# Substitutions in an antibody Fv modelled against a lipoyl-binding domain

Target, a lipoyl-binding domain-containing protein from a Candidatus Acetothermia bacterium: MSEENDKYLHLPDLGEVDEVTIVEWLKGEGESFAVGDDLVEVETEKTTFIVDAPAAGRIERILRRAGEKACTGDRLAELTSQL

Starting Fv: VH: QVQLQESGPGLVKPSETLSLTCTVSGGSSIISSSSLGWIRQPPGKGLEWIGSIYYIGFTLYNPSLKSRVTISVDTSKNQFSLKMNSMTAADTAVYYCARRDWPVRDLSTGEVIGDNDYWGQGTLVTVSS VL: QSALTQPPSVSGAPGQRVAISCTGSSANIGAGSRVHWYQQLPRTAPKLLIYGNNNRPSGVPDRFSGSQSGTSASLVITGLQPEDEADYFCQSGDIILDMLVFGTGTKVTVL

Computed backbone of the complex, before any changes:
């Protein structure tokens, strides 16, 4: 059991990228999502990535807003499980 | 080019456990994948998702199969696997492994860069006495 | 098994336009879950054709396009060619079942 992983969306390991800038949230606070849904677009110097959901859930609170920076493992949002 | 190859037995007896391995070669490590999954297709029928590992740590299974399925990863061998207990004739199908990488767009053009979805060629598993 | 509903078959002559519907529910497409489309040529693995409702991966011709509205999605093939004869599956996430669901599949026949 890991309440941290159930409770938060973390920036995943995107490979050769350590730091990103949040571009846009594709789901807002209070919105529900299914596994595989696009949640947030992030960008590096040359490319953007879309972080998708590993399970159904709902956004409780966005912790890193558009324009803010994040590193691998940082908390991006608080979630609630749809269990 | 990223390539996926399923390996394992083609014939399984009823009540036995299926064990399949997907070996990934020709690209970045599976550590950086968005998801690694197993999908099956009974002959002449549609696709059924079995389960996936997301972000190398979040495992999700088809609820109808969950009680008898385990998916695992061996990052040191760049492999992931499927075990399915209590096989029956209804489990006869082609089994595919699949990998999805993060969709990547070029900032200047907005165009998707490269491929981000990869499937193995599939392996037929027959459940028969 | 819960599945997205597709017509079993559609057909068209070379050069024509065909459309394939994918009907879901408020638990999947209607909840805003993105729709992906796969092409499966005979005796081959599925290949991603459209992702995220309307994005084409590299190498997919622009005669393939996708759209989503309400609880349904659509794949359109314009300028139909003989090599397009295949099975086509839609796929979405489902917030109630917490799983990926595939469509029932559509066989496209080129006349």
């Amino acid at each position: 059991m890991s309440e941290e992983n159930d409770k938060y969306l973390h920036l995943p390991d995107l490979g050769e990228v350590d730091e990103v800038t949040i571009v846009e949230w594709l789901k807002g606070e209070g919105e529900s999502f299914a596994v595989g849904d696009d949640l947030v677009e992030v960008e590096t110097e040359k490319t953007t990535f879309i972080v998708d959901a590993p399970a159904a859930g709902r956004i409780e609170r966005i912790l890193r807003r558009a324009g803010e920076k994040a590193c691998t493992g940082d908390r991006l949002a608080e979630l609630t499980s749809q269990l | 080019q990223v390539q996926l190859q399923e390996s394992g037995p083609g014939l399984v007896k009823p009540s036995e456990t299926l064990s399949l391995t997907c070996t990934v070669s020709g690209g970045s490590s599976i550590i950086s994948s968005s998801s690694l999954g197993w999908i099956r297709q009974p002959p002449g029928k549609g696709l059924e998702w079995i389960g996936s590992i997301y972000y190398i740590g979040f495992t999700l299974y088809n609820p109808s199969l969950k009680s008898r399925v385990t998916i695992s990863v061996d990052t040191s061998k760049n492999q992931f696997s499927l075990k399915m207990n209590s096989m029956t004739a209804a489990d006869t199908a082609v089994y595919y492994c699949a990998r999805r990488d993060w969709p990547v767009r070029d900032l200047s053009t907005g165009e998707v860069i490269g491929d981000n979805d990869y499937w193995g060629q599939g392996t037929l598993v027959t459940v028969s006495s | 098994q819960s599945a997205l509903t597709q017509p079993p078959s559609v057909s068209g002559a070379p050069g024509q336009r065909v459309a394939i519907s994918c009907t879901g529910s408020s638990a999947n497409i209607g909840a805003g879950s993105r729709v992906h489309w796969y092409q499966q040529l005979p005796r081959t693995a599925p290949k991603l054709l459209i992702y995220g409702n309307n994005n084409r991966p590299s190498g997919v011709p622009d005669r393939f396009s996708g759209s989503q509205s309400g609880t349904s999605a659509s794949l359109v093939i314009t300028g139909l060619q003989p090599e397009d004869e295949a099975d086509y599956f839609c796929q979405s996430g489902d917030i109630i079942l917490d799983m990926l669901v595939f469509g029932t599949g559509t066989k496209v026949t080129v006349l």

The site combined a strand running from Thr47 to Asp52 with nearby loops. CDR-H3 lay along that strand, CDR-H2 reached Asn5, Pro12 and Pro54, and the light chain met Phe33 to Asp38 and Ala56. Binder residues carry H: or L: for the heavy or light chain, target residues have no prefix, and numbering is sequential along each chain.

All structures and binding effects here were computed, and none were measured. Each mutant was built on and compared with the best design so far, the template, which changed only where stated.

## Mutant 1

Predicted affinity rose with H:Ile56Arg/H:Phe58Tyr/L:Asp98Asn/L:Leu100Tyr. H:Ile56 had made no lasting contact, whereas the arginine lay against His10 and hydrogen-bonded to Asn5 through its backbone. H:Tyr58 kept the ring packing on Asn5 and Pro54 and added a hydrogen bond to the Tyr8 backbone. L:Tyr100 extended a Val35 contact to Gly36, while L:Asn98 met Ala56 as the aspartate had. The credit could not be divided, and all four entered the template.

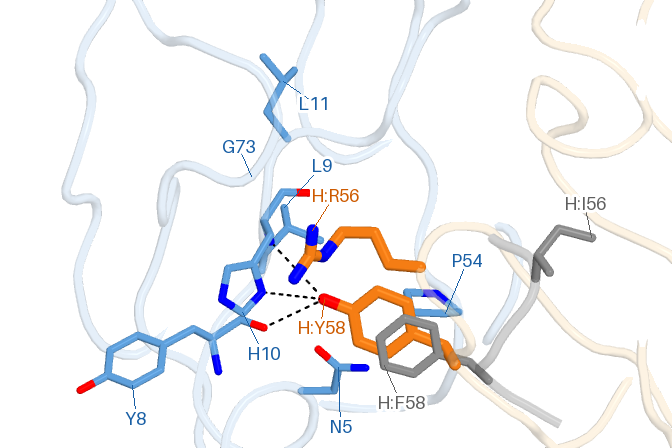
H:Phe58Tyr and H:Ile56Arg near Asn5, Tyr8, His10 and Pro54, with old side chains gray, new ones orange and target residues blue. Dashes in these pictures mark polar contacts in a single prediction; the text counts only contacts that most of the models share.

## Mutant 2

H:Tyr55Arg/H:Arg105Lys came out behind in the prediction. H:Arg55 retained the tyrosine's contacts with Pro12 and the Asp52 backbone but lost Pro54, and H:Lys105 preserved the backbone bond to Thr48. A salt bridge from H:Arg100 to Asp52 also disappeared. A flexible, charged chain probably fitted between the prolines less well than a ring.

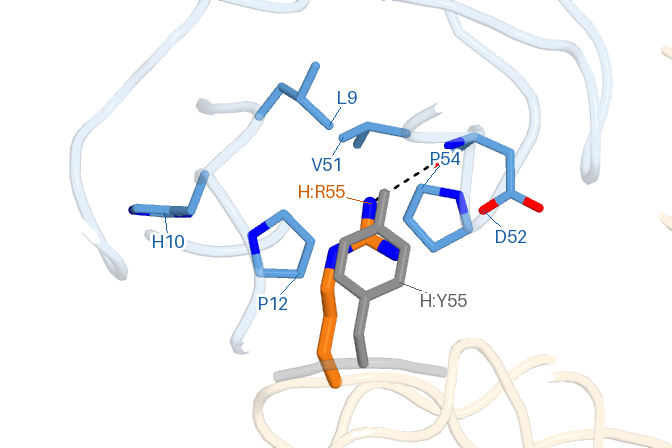
H:Tyr55Arg beside Pro12, Asp52 and Pro54.

## Mutant 3

H:Ser32Asn/H:Tyr58Gln/H:Leu60Tyr/L:Tyr100Asp produced a large predicted loss. No reliable complex emerged, so the new contacts were unknown. H:Ser32 had been peripheral, but the other three had packed on Pro54, Ala55 or Val35, a nonpolar surface likely to suit glutamine and aspartate poorly.

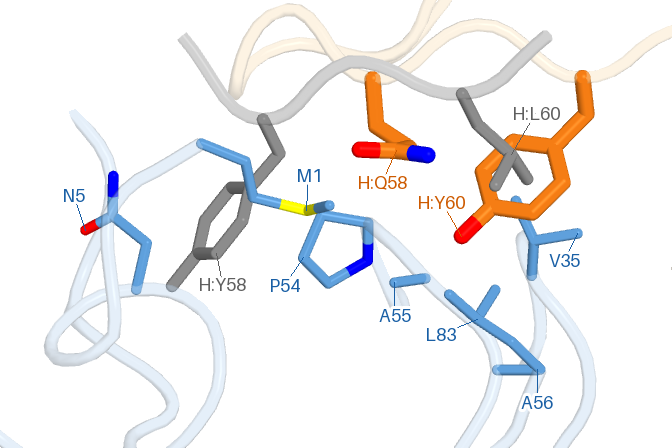
H:Leu60Tyr and H:Tyr58Gln with Asn5, Val35, Pro54 and Ala55.

## Mutant 4

With H:Trp102Ile/L:Arg34Ala, predicted binding was essentially unchanged. Isoleucine still covered Pro12 and Phe49, though it no longer reached Leu14, and alanine gave up the salt bridge to Asp38. Either both lost contacts mattered little or the substitutions offset each other. Neither was kept.

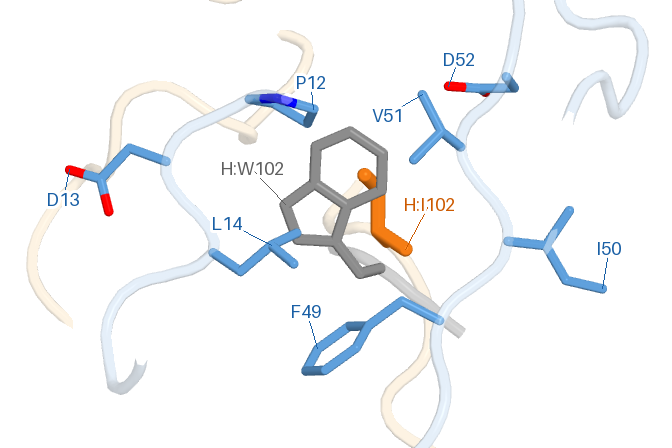
H:Trp102Ile among Pro12, Leu14 and Phe49.

## Mutant 5

H:Pro103Leu/H:Ile113Pro outperformed the template in silico and replaced it. H:Pro103 had only grazed the target strand, while leucine packed on Ile50 and formed a main-chain hydrogen bond with it. Position H:113 made no stable contact as either residue. The Ile50 interaction was the likelier cause, although the new proline might have helped shape the loop.

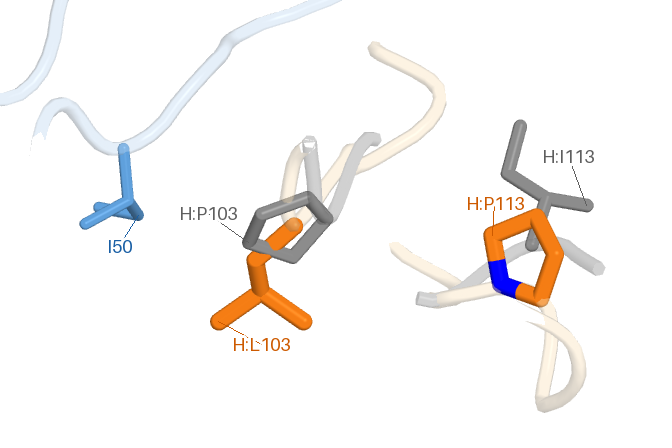
H:Pro103Leu and H:Ile113Pro, shown with Ile50.

## Mutant 6

H:Ser35Asp/H:Trp102Ile gave a predicted gain and became the template. H:Ile102 again kept Pro12 and Phe49 while releasing Leu14, and neither residue at H:35 engaged the target. Their neighbours rearranged: H:Tyr54 left Val35 to pack on and hydrogen-bond with Asp52, and H:Tyr55 moved its hydrogen bond from the Asp52 backbone to that of His10. Since the isoleucine had brought no net gain in mutant 4, the aspartate may have helped indirectly, but it was never tested alone.

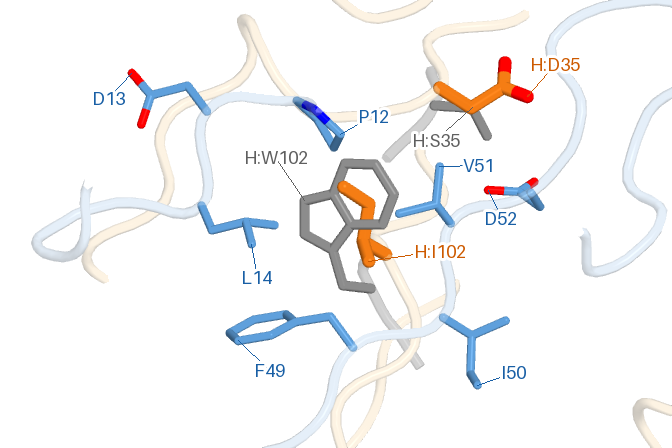
H:Trp102Ile and H:Ser35Asp with Pro12, Phe49 and Asp52.

## Mutant 7

Predicted affinity fell sharply with H:Arg56Pro/H:Tyr58Phe. In the current template, H:Arg56 hydrogen-bonded to Asn5 and His10, and H:Tyr58 to His10 and the Tyr8 backbone. Proline made no lasting contact, and phenylalanine, lacking the hydroxyl, merely packed on Pro54 and Ala55. H:Tyr55 also lost His10 and Pro12, suggesting that this polar network had positioned the loop.

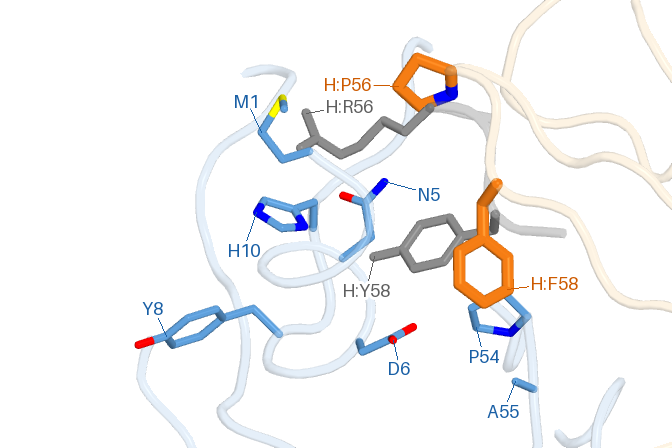
H:Tyr58Phe and H:Arg56Pro near Asn5, Tyr8, His10 and Pro54.

## Mutant 8

For H:Tyr55Trp/H:Tyr58Val, predicted binding was much weaker. Tryptophan packed on His10 and Pro12 without the tyrosine's hydrogen bond. Valine touched only Asn5, giving up Pro54 and the bonds to Tyr8 and His10. Extra bulk at one position apparently could not make up for the missing hydroxyls and the lost ring at the other.

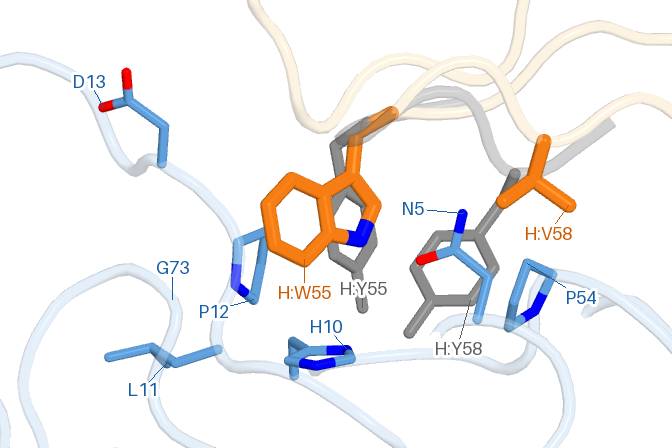
H:Tyr55Trp and H:Tyr58Val with Asn5, His10, Pro12 and Pro54.

## Mutant 9

H:Leu107Met/H:Ser108Arg underperformed in silico. Methionine retained the leucine's contacts from Lys46 to Thr48 and added Glu43, while arginine, like serine, only brushed Lys46. These local contacts did not explain the loss. Farther away, H:Tyr54 left Asp52 and H:Tyr55 lost its His10 bond, which may have contributed.

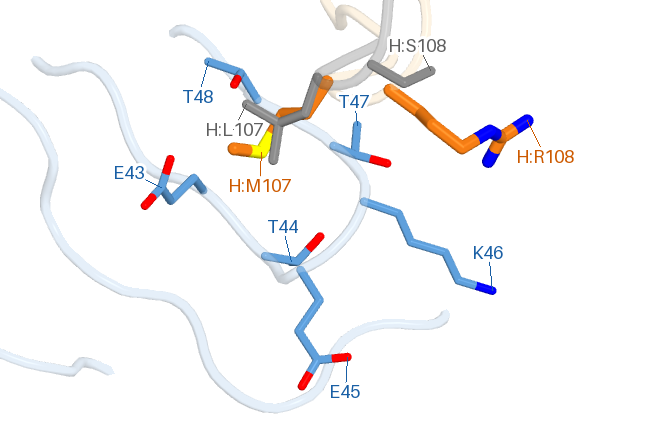
H:Leu107Met and H:Ser108Arg beside Glu43, Lys46, Thr47 and Thr48.

## Mutant 10

A large predicted loss followed H:Leu103Phe/L:Ser33Gly. Phenylalanine kept both the packing and the backbone bond at Ile50, but glycine could not supply the serine's hydrogen bond to Asp37. H:Tyr54 and H:Tyr55 again lost their bonds to Asp52 and His10. The missing hydroxyl, a more flexible CDR-L1 or the bulkier ring could each have been responsible.

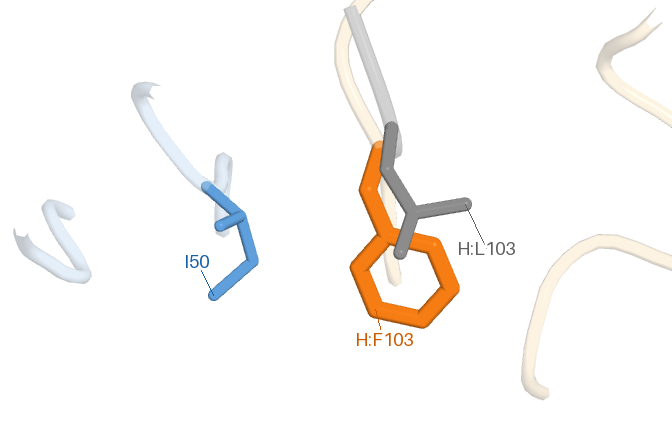
H:Leu103Phe next to Ile50.

## Mutant 11

H:Thr59Phe/H:Arg100Tyr came out far behind in the prediction. Position H:59 went from no stable contact to grazing Met1. Tyrosine at H:100 abolished the salt bridge to Asp52, which also lost H:Tyr54 and now lay close to H:Asp35. The arginine had probably been balancing those two negative charges.

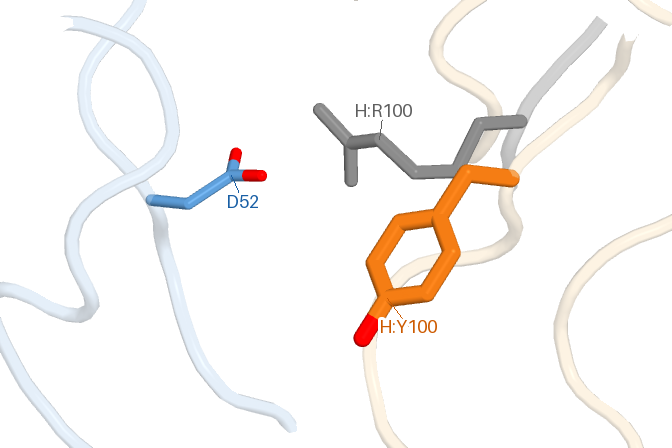
H:Arg100Tyr near Asp52.

## Mutant 12

H:Arg56Gly/H:Tyr58Phe lowered predicted affinity substantially. Glycine made none of the arginine's contacts, and phenylalanine rested on Met1, Pro54 and Ala55 without hydrogen bonds. Flexible glycine thus echoed rigid proline in mutant 7, pointing to the lost polar contacts more than to backbone stiffness.

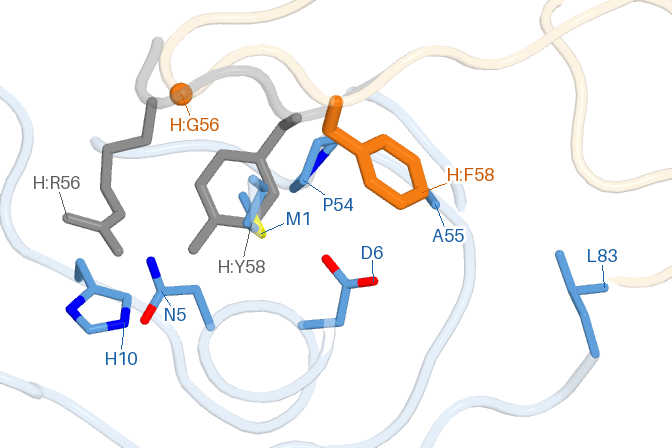
H:Tyr58Phe and H:Arg56Gly with Met1, Asn5, His10 and Pro54.

## Mutant 13

H:Tyr55Leu/L:Gly93Val badly underperformed in silico, and the complex could not be modelled with confidence. Leucine had no side-chain group to replace the tyrosine's bond to His10. L:Gly93 had sat just within reach of Ala34 and Val35, where a branched side chain might have been crowded.

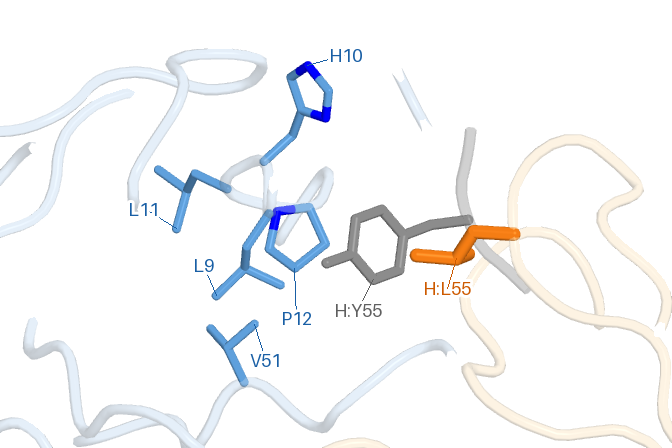
H:Tyr55Leu near His10, Leu11 and Pro12.

## Mutant 14

Predicted binding was far weaker for H:Arg56Asp/L:Ser33Thr/L:Asp94Tyr/L:Ile95Phe. The binding mode was too uncertain to assign contacts or a cause. The substitutions reversed the charge facing His10, altered the partner of Asp37, and put two aromatic rings where the template had approached Ser32, Phe33 and Ala34.

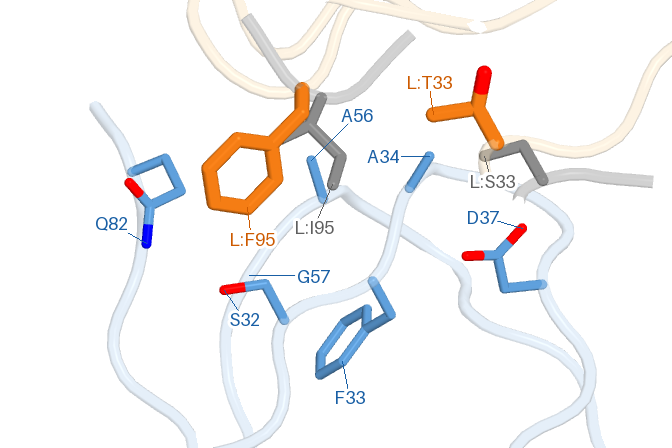
L:Ile95Phe and L:Ser33Thr with Ser32, Phe33, Ala34 and Asp37.

## Mutant 15

The double reversion H:Leu103Pro/L:Asn98Asp brought a steep predicted loss. Proline retained a backbone bond to Ile50 but no longer packed on it, while aspartate made the same Ala56 contacts as asparagine. Together with mutant 5, this suggested that covering Ile50 mattered, although a cost from the added charge remained possible.

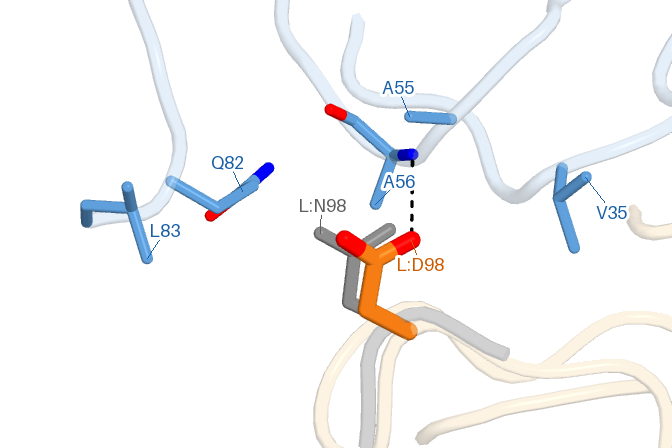
L:Asn98Asp beside Ala55, Ala56 and Gln82.

## Mutant 16

With H:Arg56His/L:Met99Ser, predicted affinity dropped markedly. Histidine preserved the backbone bond to Asn5 and the packing on His10, but lost the arginine's side-chain hydrogen bonds to both. Position L:99 only skimmed Val35 before and after. Arginine's reach and hydrogen-bond donors therefore seemed important, unless the methionine had a structural role.

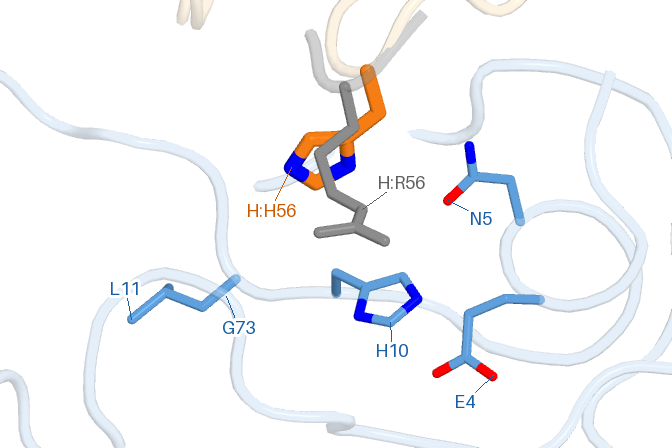
H:Arg56His near Asn5 and His10.

## Mutant 17

H:Arg56Phe/H:Tyr58Glu trailed the template by a wide margin in the prediction. Phenylalanine packed along His10, Leu11 and Pro12 but made no hydrogen bonds. Glutamate kept Pro54, lost the tyrosine's bonds and came close to Asp6, a likely source of repulsion. The salt bridge from H:Arg100 to Asp52 was also lost.

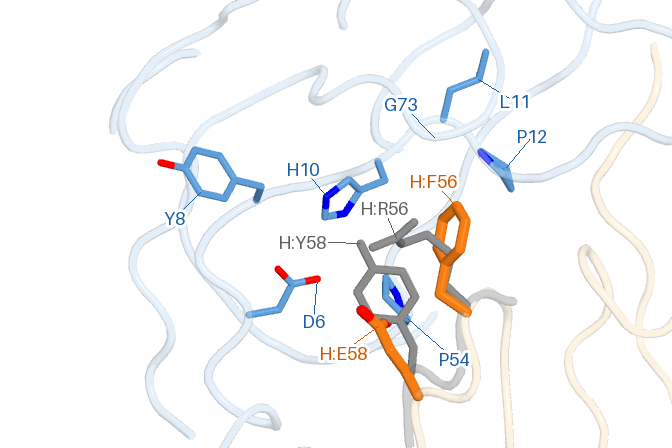
H:Arg56Phe and H:Tyr58Glu with Asp6, His10, Pro12 and Pro54.

## Mutant 18

H:Tyr58Leu/L:Tyr100Leu resulted in much weaker predicted binding. The leucines kept the packing on Asn5, Pro54 and Val35, but the hydrogen bonds to Tyr8 and His10 and the Gly36 contact vanished, and H:Tyr54 left Asp52. Nonpolar packing alone appeared insufficient to replace this pair of tyrosines.

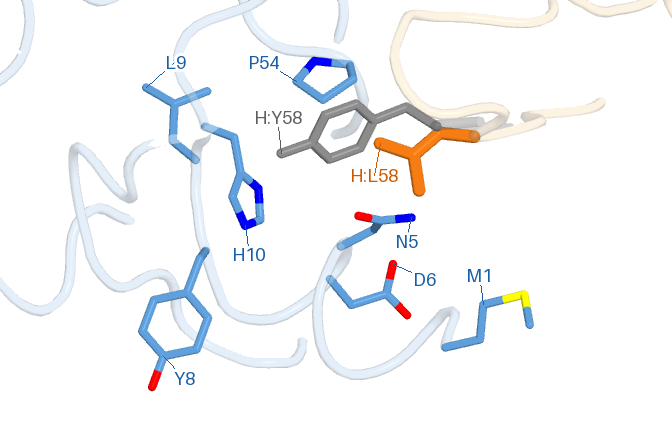
H:Tyr58Leu with Asn5, Tyr8, His10 and Pro54.

## The resulting design

Mutant 6 was the best overall, with a confidently modelled interface and far stronger predicted binding than the starting Fv. It carried H:Ser35Asp/H:Ile56Arg/H:Phe58Tyr/H:Trp102Ile/H:Pro103Leu/H:Ile113Pro/L:Asp98Asn/L:Leu100Tyr.

Final Fv: VH: QVQLQESGPGLVKPSETLSLTCTVSGGSSIISSSDLGWIRQPPGKGLEWIGSIYYRGYTLYNPSLKSRVTISVDTSKNQFSLKMNSMTAADTAVYYCARRDILVRDLSTGEVPGDNDYWGQGTLVTVSS VL: QSALTQPPSVSGAPGQRVAISCTGSSANIGAGSRVHWYQQLPRTAPKLLIYGNNNRPSGVPDRFSGSQSGTSASLVITGLQPEDEADYFCQSGDIILNMYVFGTGTKVTVL

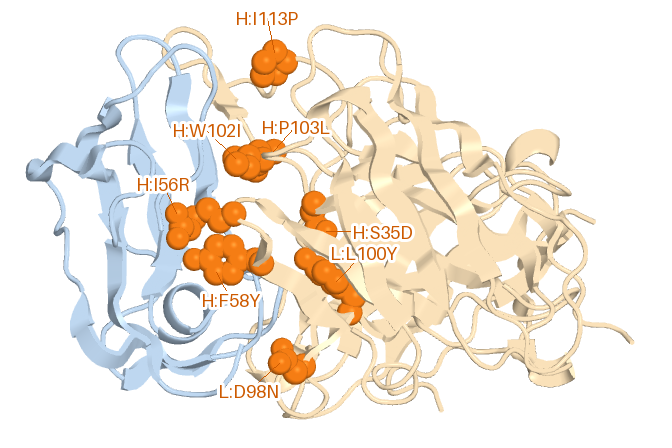
The whole final complex, with the target pale blue, the binder pale orange and side chains that differ from the start as orange spheres.

## What the predictions favored

Around Asn5, Tyr8 and His10, the predictions favored side chains that both packed and hydrogen-bonded: H:Tyr55, H:Arg56 and H:Tyr58. Every mutant that replaced one of them fell behind, though always with accompanying substitutions. Asp52 was best served by the positive charge of H:Arg100 and a hydrogen bond from H:Tyr54.

Along Lys46 to Ile50, the preferred CDR-H3 combined main-chain bonds from H:103, H:105 and H:107 with aliphatic packing by H:Ile102, H:Leu103, H:Val104 and H:Leu107. Tryptophan was unnecessary at H:102. On the other flank, the best design covered Val35 with H:Leu60 and L:Tyr100, placed L:Ile95 on Phe33 and Ala34, and offered L:Ser33 to Asp37 and L:Asn98 to the Ala56 backbone. The salt bridge from L:Arg34 to Asp38 appeared less critical.

The predictions argued against trading the CDR-H2 hydrogen bonds for hydrophobic packing, placing an acid near Asp6, uncovering Ile50, or leaving H:Asp35 close to Asp52 without a balancing positive charge.